Biochemist: The target is a Rieske domain-containing protein from Alphaproteobacteria: MEHDVCALADLPDGGKLRVDAGGEDVLLCRSSSDIRAVRNMCTHAASTLEEGRLRNGILSCPLHGARFDLSDGGRCLGGAGYRPLTLFPVRVADGRVLVTVEG

The starting minibinder is: LSRAMRIFLRILEAFRRILEAYERIARESGDPELLDYARFFRSSYEDIREVAQEMIENGEDDDLDALTFYARVYYNTVLLMIELVEEARRRQRQ

Computed backbone of the complex, before any changes:
Amino acid sequence: MEHDVCALADLPDGGKLRVDAGGEDVLLCRSSSDIRAVRNMCTHAASTLEEGRLRNGILSCPLHGARFDLSDGGRCLGGAGYRPLTLFPVRVADGRVLVTVEG
Amino acid sequence: LSRAMRIFLRILEAFRRILEAYERIARESGDPELLDYARFFRSSYEDIREVAQEMIENGEDDDLDALTFYARVYYNTVLLMIELVEEARRRQRQ
């Protein structure tokens, strides 16, 4: 089910925005024209990610620095074998950001 | 180099030394959990070192938000190292 979660203008380049999509806690991450949506929970330890650092499509958890490559399916880097972040489909229409969550 | 980056590089050197001590403990113990985390911690250290190098090269060596973020990650990581070593010792005594 697709949800209108914010205006594109609310998500500047290099920015992150925590939004609700149908009850799902979602973190939007933007690199230029590339916008990704992830479930806002680190798979390494119980930490939300909105205070993490986004650099070159890689999101670093603010607790212990677990790194997730958003351009590669949210895969955890560094060989530790933690599960990837859950990614949700995103599209931009009429200046709005739309996120699809199961349901 | 900015004064903040000079301080940060000293913190990064301390992290390297602590990481080497942790790796030695993990190897000597043979504890699978300690060894798995050693790879994670080494990868984290290498990433932070690469970020610092990129900041210097890009003239961003005074970005306090970035430096503070990584300093906090370092602090939390050392606390986790301590917890893991203590838990492994408890397992060995049982």
């Amino acid at each position: 089910m697709e949800h209108d979660v914010c205006a594109l203008a609310d998500l500047p380049d290099g920015g992150k925005l925590r939004v609700d999509a149908g009850g799902e806690d979602v973190l939007l991450c933007r690199s230029s024209s590339d916008i990704r949506a992830v479930r806002n929970m680190c798979t390494h330890a119980a930490s939300t990610l909105e205070e993490g650092r986004l650099r070159n499509g890689i999101l670093s958890c603010p607790l212990h620095g677990a790194r997730f490559d958003l351009s590669d399916g949210g895969r955890c880097l560094g060989g530790a074998g933690y599960r990837p972040l859950t990614l949700f489909p995103v599209r931009v229409a009429d200046g709005r950001v739309l996120v699809t969550v199961e349901g | 180099l900015s004064r903040a980056m000079r301080i940060f590089l000293r913190i990064l050197e301390a992290f390297r030394r602590i990481l080497e001590a942790y790796e030695r403990i993990a190897r000597e113990s043979g504890d699978p959990e300690l060894l798995d985390y050693a790879r994670f911690f080494r990868s984290s250290y290498e990433d932070i070192r690469e970020v610092a190098q990129e900041m210097i090269e890009n003239g961003e060596d005074d970005d306090l938000d970035a430096l503070t973020f990584y300093a906090r990650v370092y602090y939390n990581t050392v606390l986790l190292m301590i917890e893991l070593v203590e838990e492994a010792r408890r397992r060995q005594r049982q």

Structural biologist: The structures and the effects of every change are inferred from computational predictions, with nothing measured.

Biochemist: How is E54R expected to bind relative to the starting design?

Structural biologist: Binding is likely to be greatly impaired. Glu54, on the binder's second helix, forms a salt bridge with the target's Arg55, and the mutant has no reliable placement on the target. Arginine probably turns that attraction into repulsion.

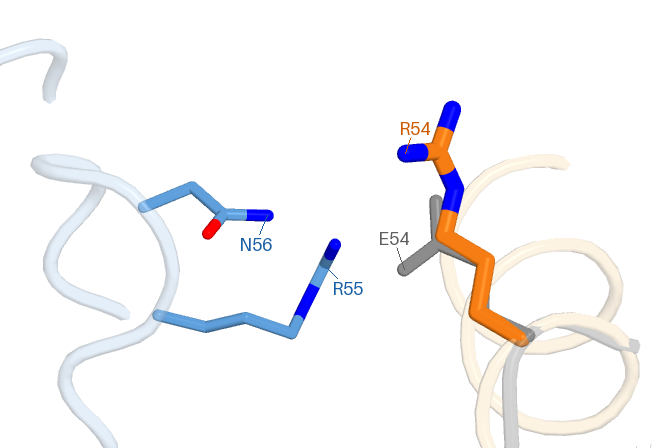
E54R is overlaid on the earlier design's pose, with the old side chain gray, the new one orange and target residues Arg55 and Asn56 blue. Dashes in these pictures mark polar contacts in a single prediction; only those that persist from model to model count as bonds in the text.

Biochemist: With F69Y in the binder, would the complex be more or less stable?

Structural biologist: Less stable, by prediction. Phe69, on the binder's third helix, rests against the target's Gly52, Arg53, Ser60 and Pro62. How the mutant sits is uncertain, but this patch may have trouble accommodating an added hydroxyl.

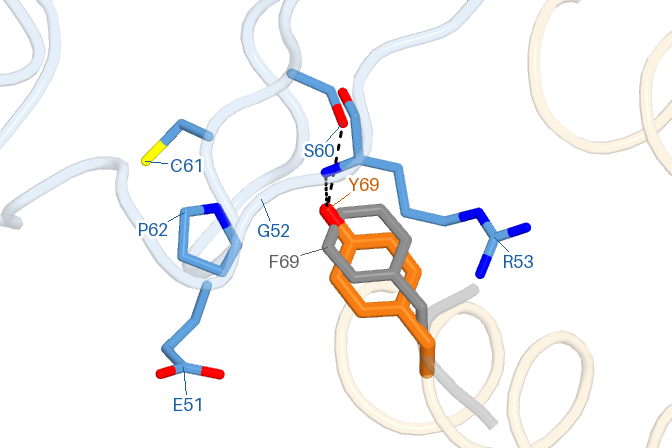
F69Y is shown with target residues Gly52, Arg53, Ser60 and Pro62.

Biochemist: Is V73A predicted to bind more strongly?

Structural biologist: No, it is predicted to bind more weakly, with no clear docking position. Val73, also on the binder's third helix, lies against the target's His64 and Gly65. Alanine presumably leaves some of that space unfilled.

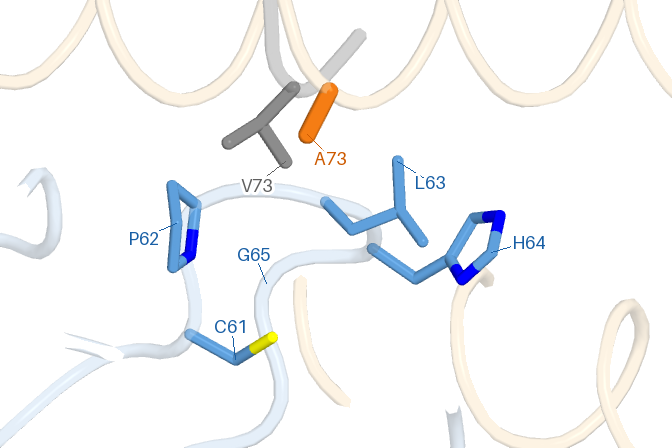
V73A is shown with target residues Cys61 through Gly65.

Biochemist: Is V73L worth pursuing for binding?

Structural biologist: No, its expected binding is worse. Leucine is also hydrophobic, but it is unclear whether valine's contacts with the target's His64 and Gly65 survive. Since shrinking and enlarging the side chain both hurt, I infer a close fit around valine.

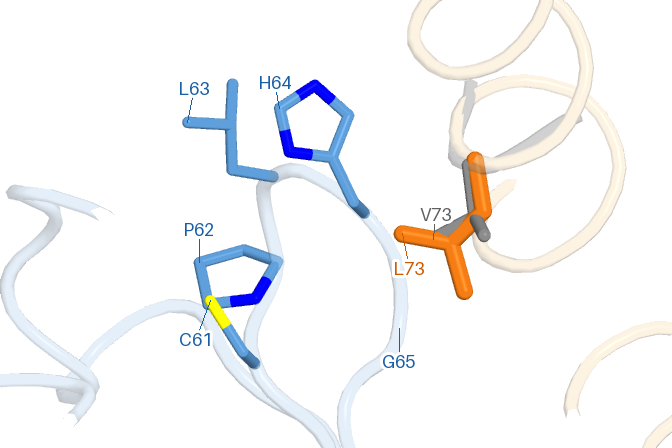
V73L is shown with target residues Cys61 through Gly65.

Biochemist: What is the expected outcome of N76I?

Structural biologist: Binding is likely to be far poorer, so the starting design remains the running best. Asn76, on the binder's third helix, touches the target's Leu63 and hydrogen-bonds to its backbone. Isoleucine's side chain cannot make that bond, which may be why no convincing complex emerges.

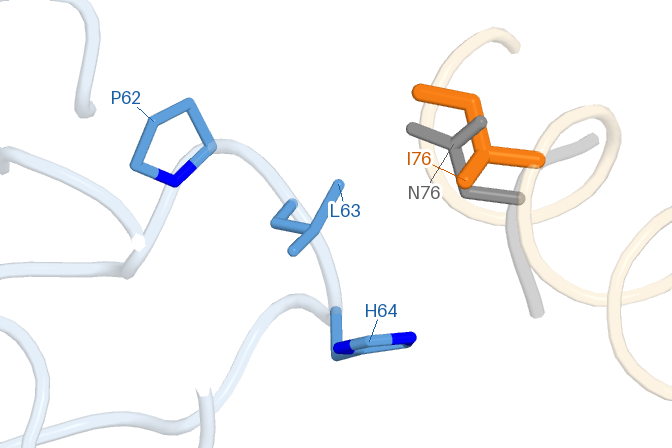
N76I is shown with target residues Pro62, Leu63 and His64.

Biochemist: Would Y37H make the complex more or less stable?

Structural biologist: More stable in the prediction, and it becomes the running best. Tyr37, on the binder's second helix, leans on the target's His44, whereas histidine only grazes the target's His44 and Tyr82. A smaller ring may fit more easily, but these light contacts don't explain the gain.

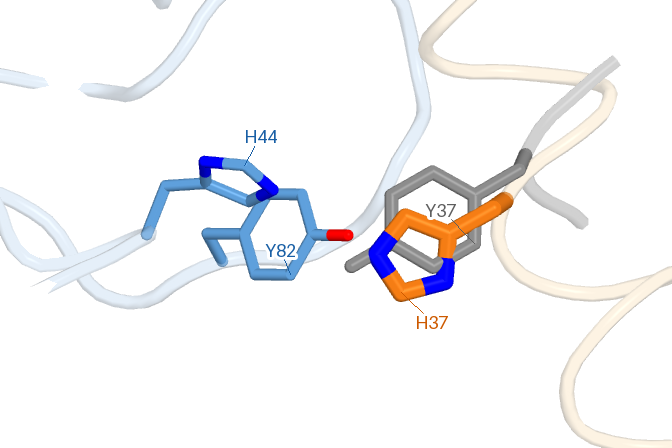
Y37H is shown with target residues His44 and Tyr82.

Biochemist: With Y37H carried forward, does V73N bind more strongly?

Structural biologist: No, predicted binding is much weaker. Asparagine keeps valine's contacts with the target's His64 and Gly65 and adds a hydrogen bond to the backbone of its Pro62. Elsewhere, binder Phe69 gains contact with target Cys61, while binder Phe40 loses contact with target His64. The new bond may not repay the cost of burying a polar amide and disturbing nearby packing.

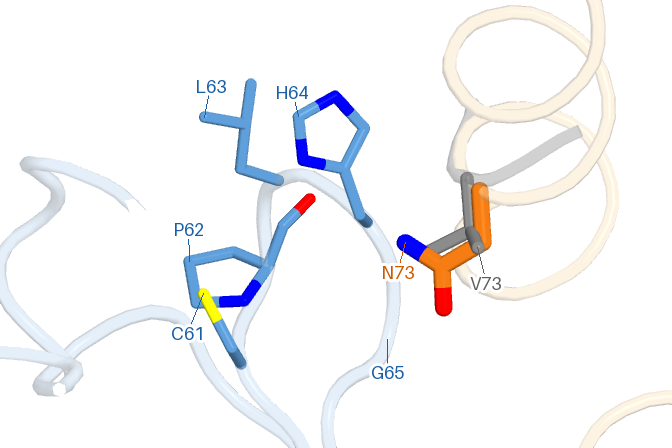
V73N is shown with target residues Cys61 through Gly65.

Biochemist: Is D47Y worth pursuing?

Structural biologist: No, it is expected to bind far worse. Asp47, on the binder's second helix, lies against the target's Arg67 and forms a salt bridge with it. The mutant cannot be placed with any certainty, plausibly because tyrosine lacks the complementary charge.

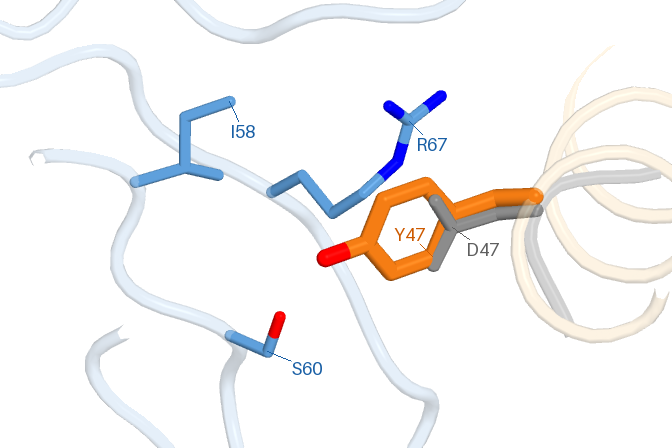
D47Y is overlaid on the earlier design's pose, beside target residues Ile58, Ser60 and Arg67.

Biochemist: How should V73Q compare with the running best?

Structural biologist: Its predicted binding is severely impaired. Glutamine touches the target's His64 and Gly65 just as valine does, so the contacts alone give no reason. As with asparagine, I suspect an amide is poorly suited to a snug site that takes a nonpolar group.

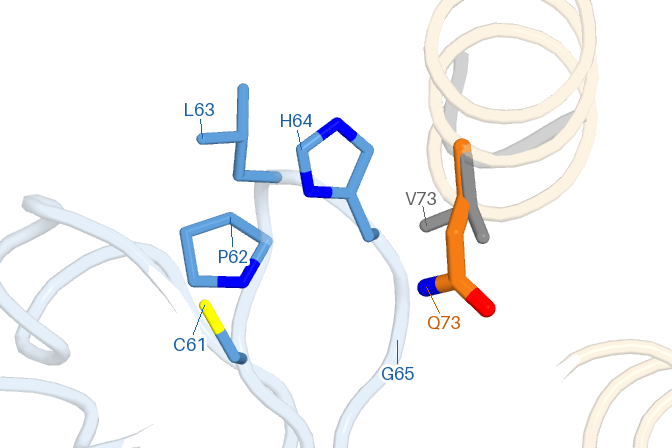
V73Q is shown with target residues Cys61 through Gly65.

Biochemist: What would E54M do to the stability of the complex?

Structural biologist: It is predicted to lower it. In the running best, Glu54 only brushes the target's Arg55, and methionine makes no consistent target contact. Opposite charges attract even without close contact, which could explain why a neutral replacement hurts and a positive one hurts badly.

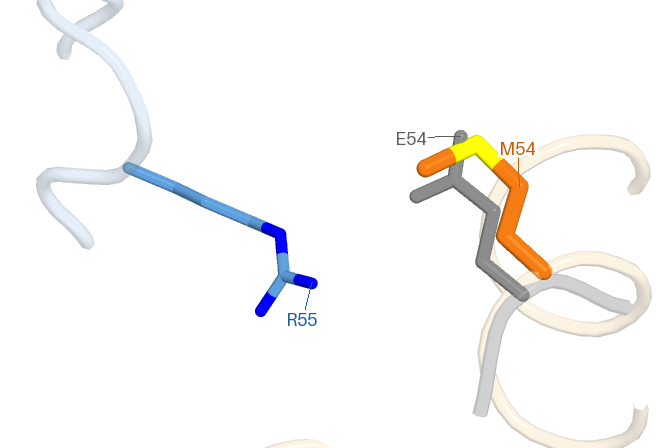
E54M is shown with target residue Arg55.

Biochemist: Is F69Q predicted to bind more strongly?

Structural biologist: No, much more weakly, and its modelled position is unreliable. The binder's Phe69 spreads a flat, nonpolar ring over the target's Gly52, Arg53, Ser60 and Pro62. Flexible, polar glutamine probably cannot replace that surface.

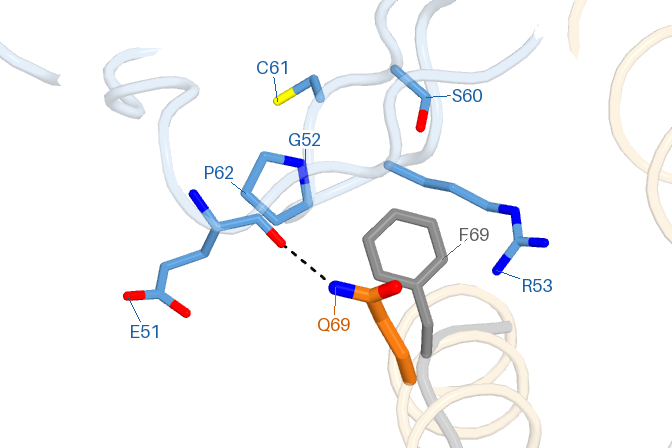
F69Q is shown with target residues Gly52, Arg53, Ser60 and Pro62.

Biochemist: Is R39E worth pursuing?

Structural biologist: Yes, it is predicted to bind better, and it joins Y37H in the running best. Arg39, on the binder's second helix, skims the target's loop residues Gly78 and Gly79. Glutamate skims those and the neighbouring Ala80, too little difference to explain the result. Less positive charge might suit a target face bearing several arginines.

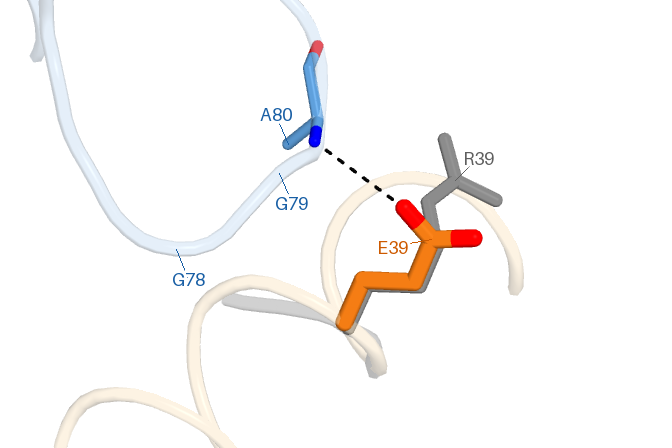
R39E is shown with target residues Gly78, Gly79 and Ala80.

Biochemist: What is the expected outcome of L80I on that background?

Structural biologist: Binding is likely to be greatly impaired. Leu80, on the binder's third helix, presses against the target's His64, while the mutant has no well-defined binding arrangement. Isoleucine has the same size but branches nearer the backbone, so shape seems to matter here.

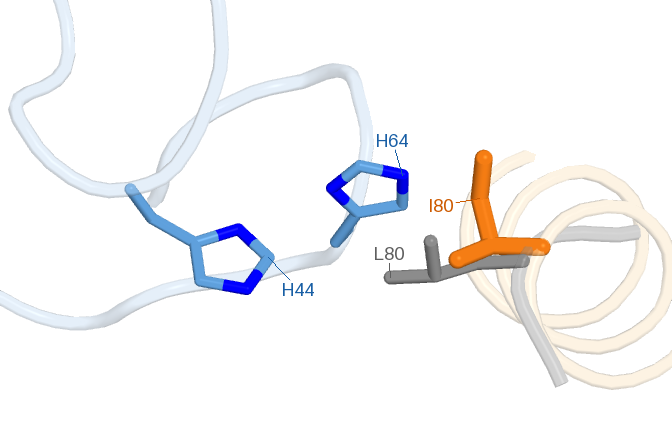
L80I is shown with target residues His44 and His64.

Biochemist: Would the complex be more or less stable with N76Y?

Structural biologist: Far less stable, by prediction, and its geometry is uncertain. The binder's Asn76 nestles against the target's Leu63 and bonds to its backbone. Tyrosine can donate a hydrogen bond, but its hydroxyl lies much farther out, so it probably forfeits this one as isoleucine does.

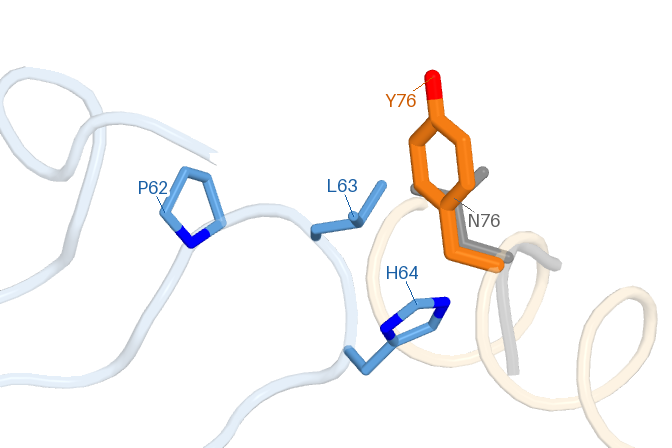
N76Y is overlaid on the earlier design's pose, beside target residues Pro62, Leu63 and His64.

Biochemist: Does D47Y strengthen binding when both Y37H and R39E are present?

Structural biologist: No, predicted binding is again much weaker. Here tyrosine does lie against the target's Arg67, but aspartate's salt bridge is gone. That suggests contact alone cannot substitute for the charge.

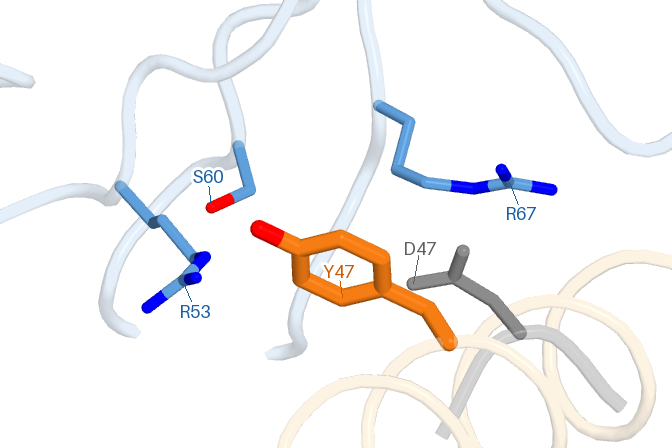
D47Y is shown with target residues Arg53, Ser60 and Arg67.

Biochemist: Is S44N worth pursuing?

Structural biologist: Yes, its expected binding is better, and it is added to the running best. Ser44, on the binder's second helix, hardly reaches the target's His64. Asparagine hydrogen-bonds to the target's backbone at His64 and Gly65, and also to its Arg67. The longer side chain, offering both a donor and an acceptor, appears to bridge a gap that serine cannot.

Elsewhere, binder His37 gains a hydrogen bond to target His44, while binder Phe69 and Val73 pick up contacts with target Cys61 and Pro62, respectively.

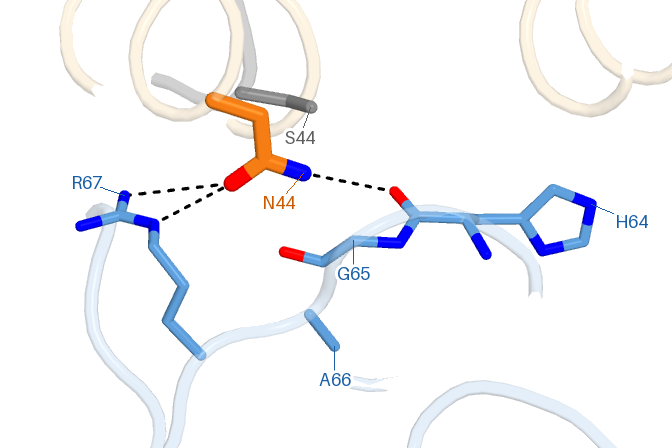
S44N is shown with target residues His64, Gly65, Ala66 and Arg67.

Biochemist: How is V51T expected to compare with the running best?

Structural biologist: Predicted binding is comparable, so the change is not kept. Val51, on the binder's second helix, makes only glancing contact with the target's Arg55, as does threonine. Swapping a methyl for a hydroxyl probably matters little at this margin of the interface.

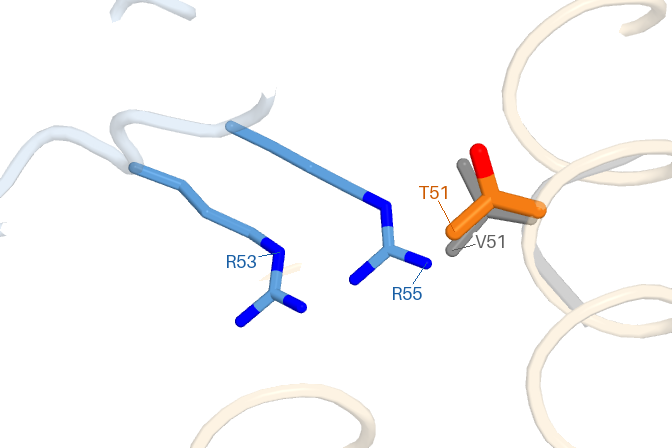
V51T is shown with target residues Arg53 and Arg55.

Biochemist: Which design is best overall?

Structural biologist: Y37H/R39E/S44N, which is predicted to bind far better than the start and has a confidently modelled interface. Its sequence is: LSRAMRIFLRILEAFRRILEAYERIARESGDPELLDHAEFFRSNYEDIREVAQEMIENGEDDDLDALTFYARVYYNTVLLMIELVEEARRRQRQ

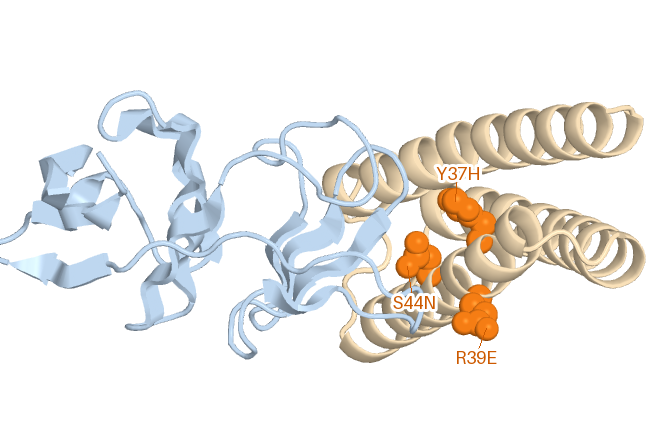
The final complex shows the target in pale blue and the binder in pale orange, with the Y37H/R39E/S44N side chains as orange spheres.

Biochemist: What does this target want from a binder?

Structural biologist: The predictions favor closely fitted side chains around the target's Pro62 to Gly65 stretch. The binder's Phe69, Val73 and Leu80 supply nonpolar shapes, while its Asn44 and Asn76 place amides where they can bond to the target's backbone. Acidic residues are favored at binder positions 47 and 54, opposite the target's Arg67 and Arg55.

Glutamate is preferred over arginine at binder position 39, and histidine over tyrosine at 37, where it ultimately hydrogen-bonds to the target's His44 and Tyr82. The binder's Phe40 covers a patch including the target's His44, His64 and Tyr82, and binder Ser43 and Tyr70 hydrogen-bond to target Arg67 and Arg53, though no mutant tests those three positions.

The predictions argue against removing or reversing the binder's charges at 47 and 54, adding polarity at 69, resizing 73 or making it polar, putting bulky side chains at 76, or shifting the branch point at 80.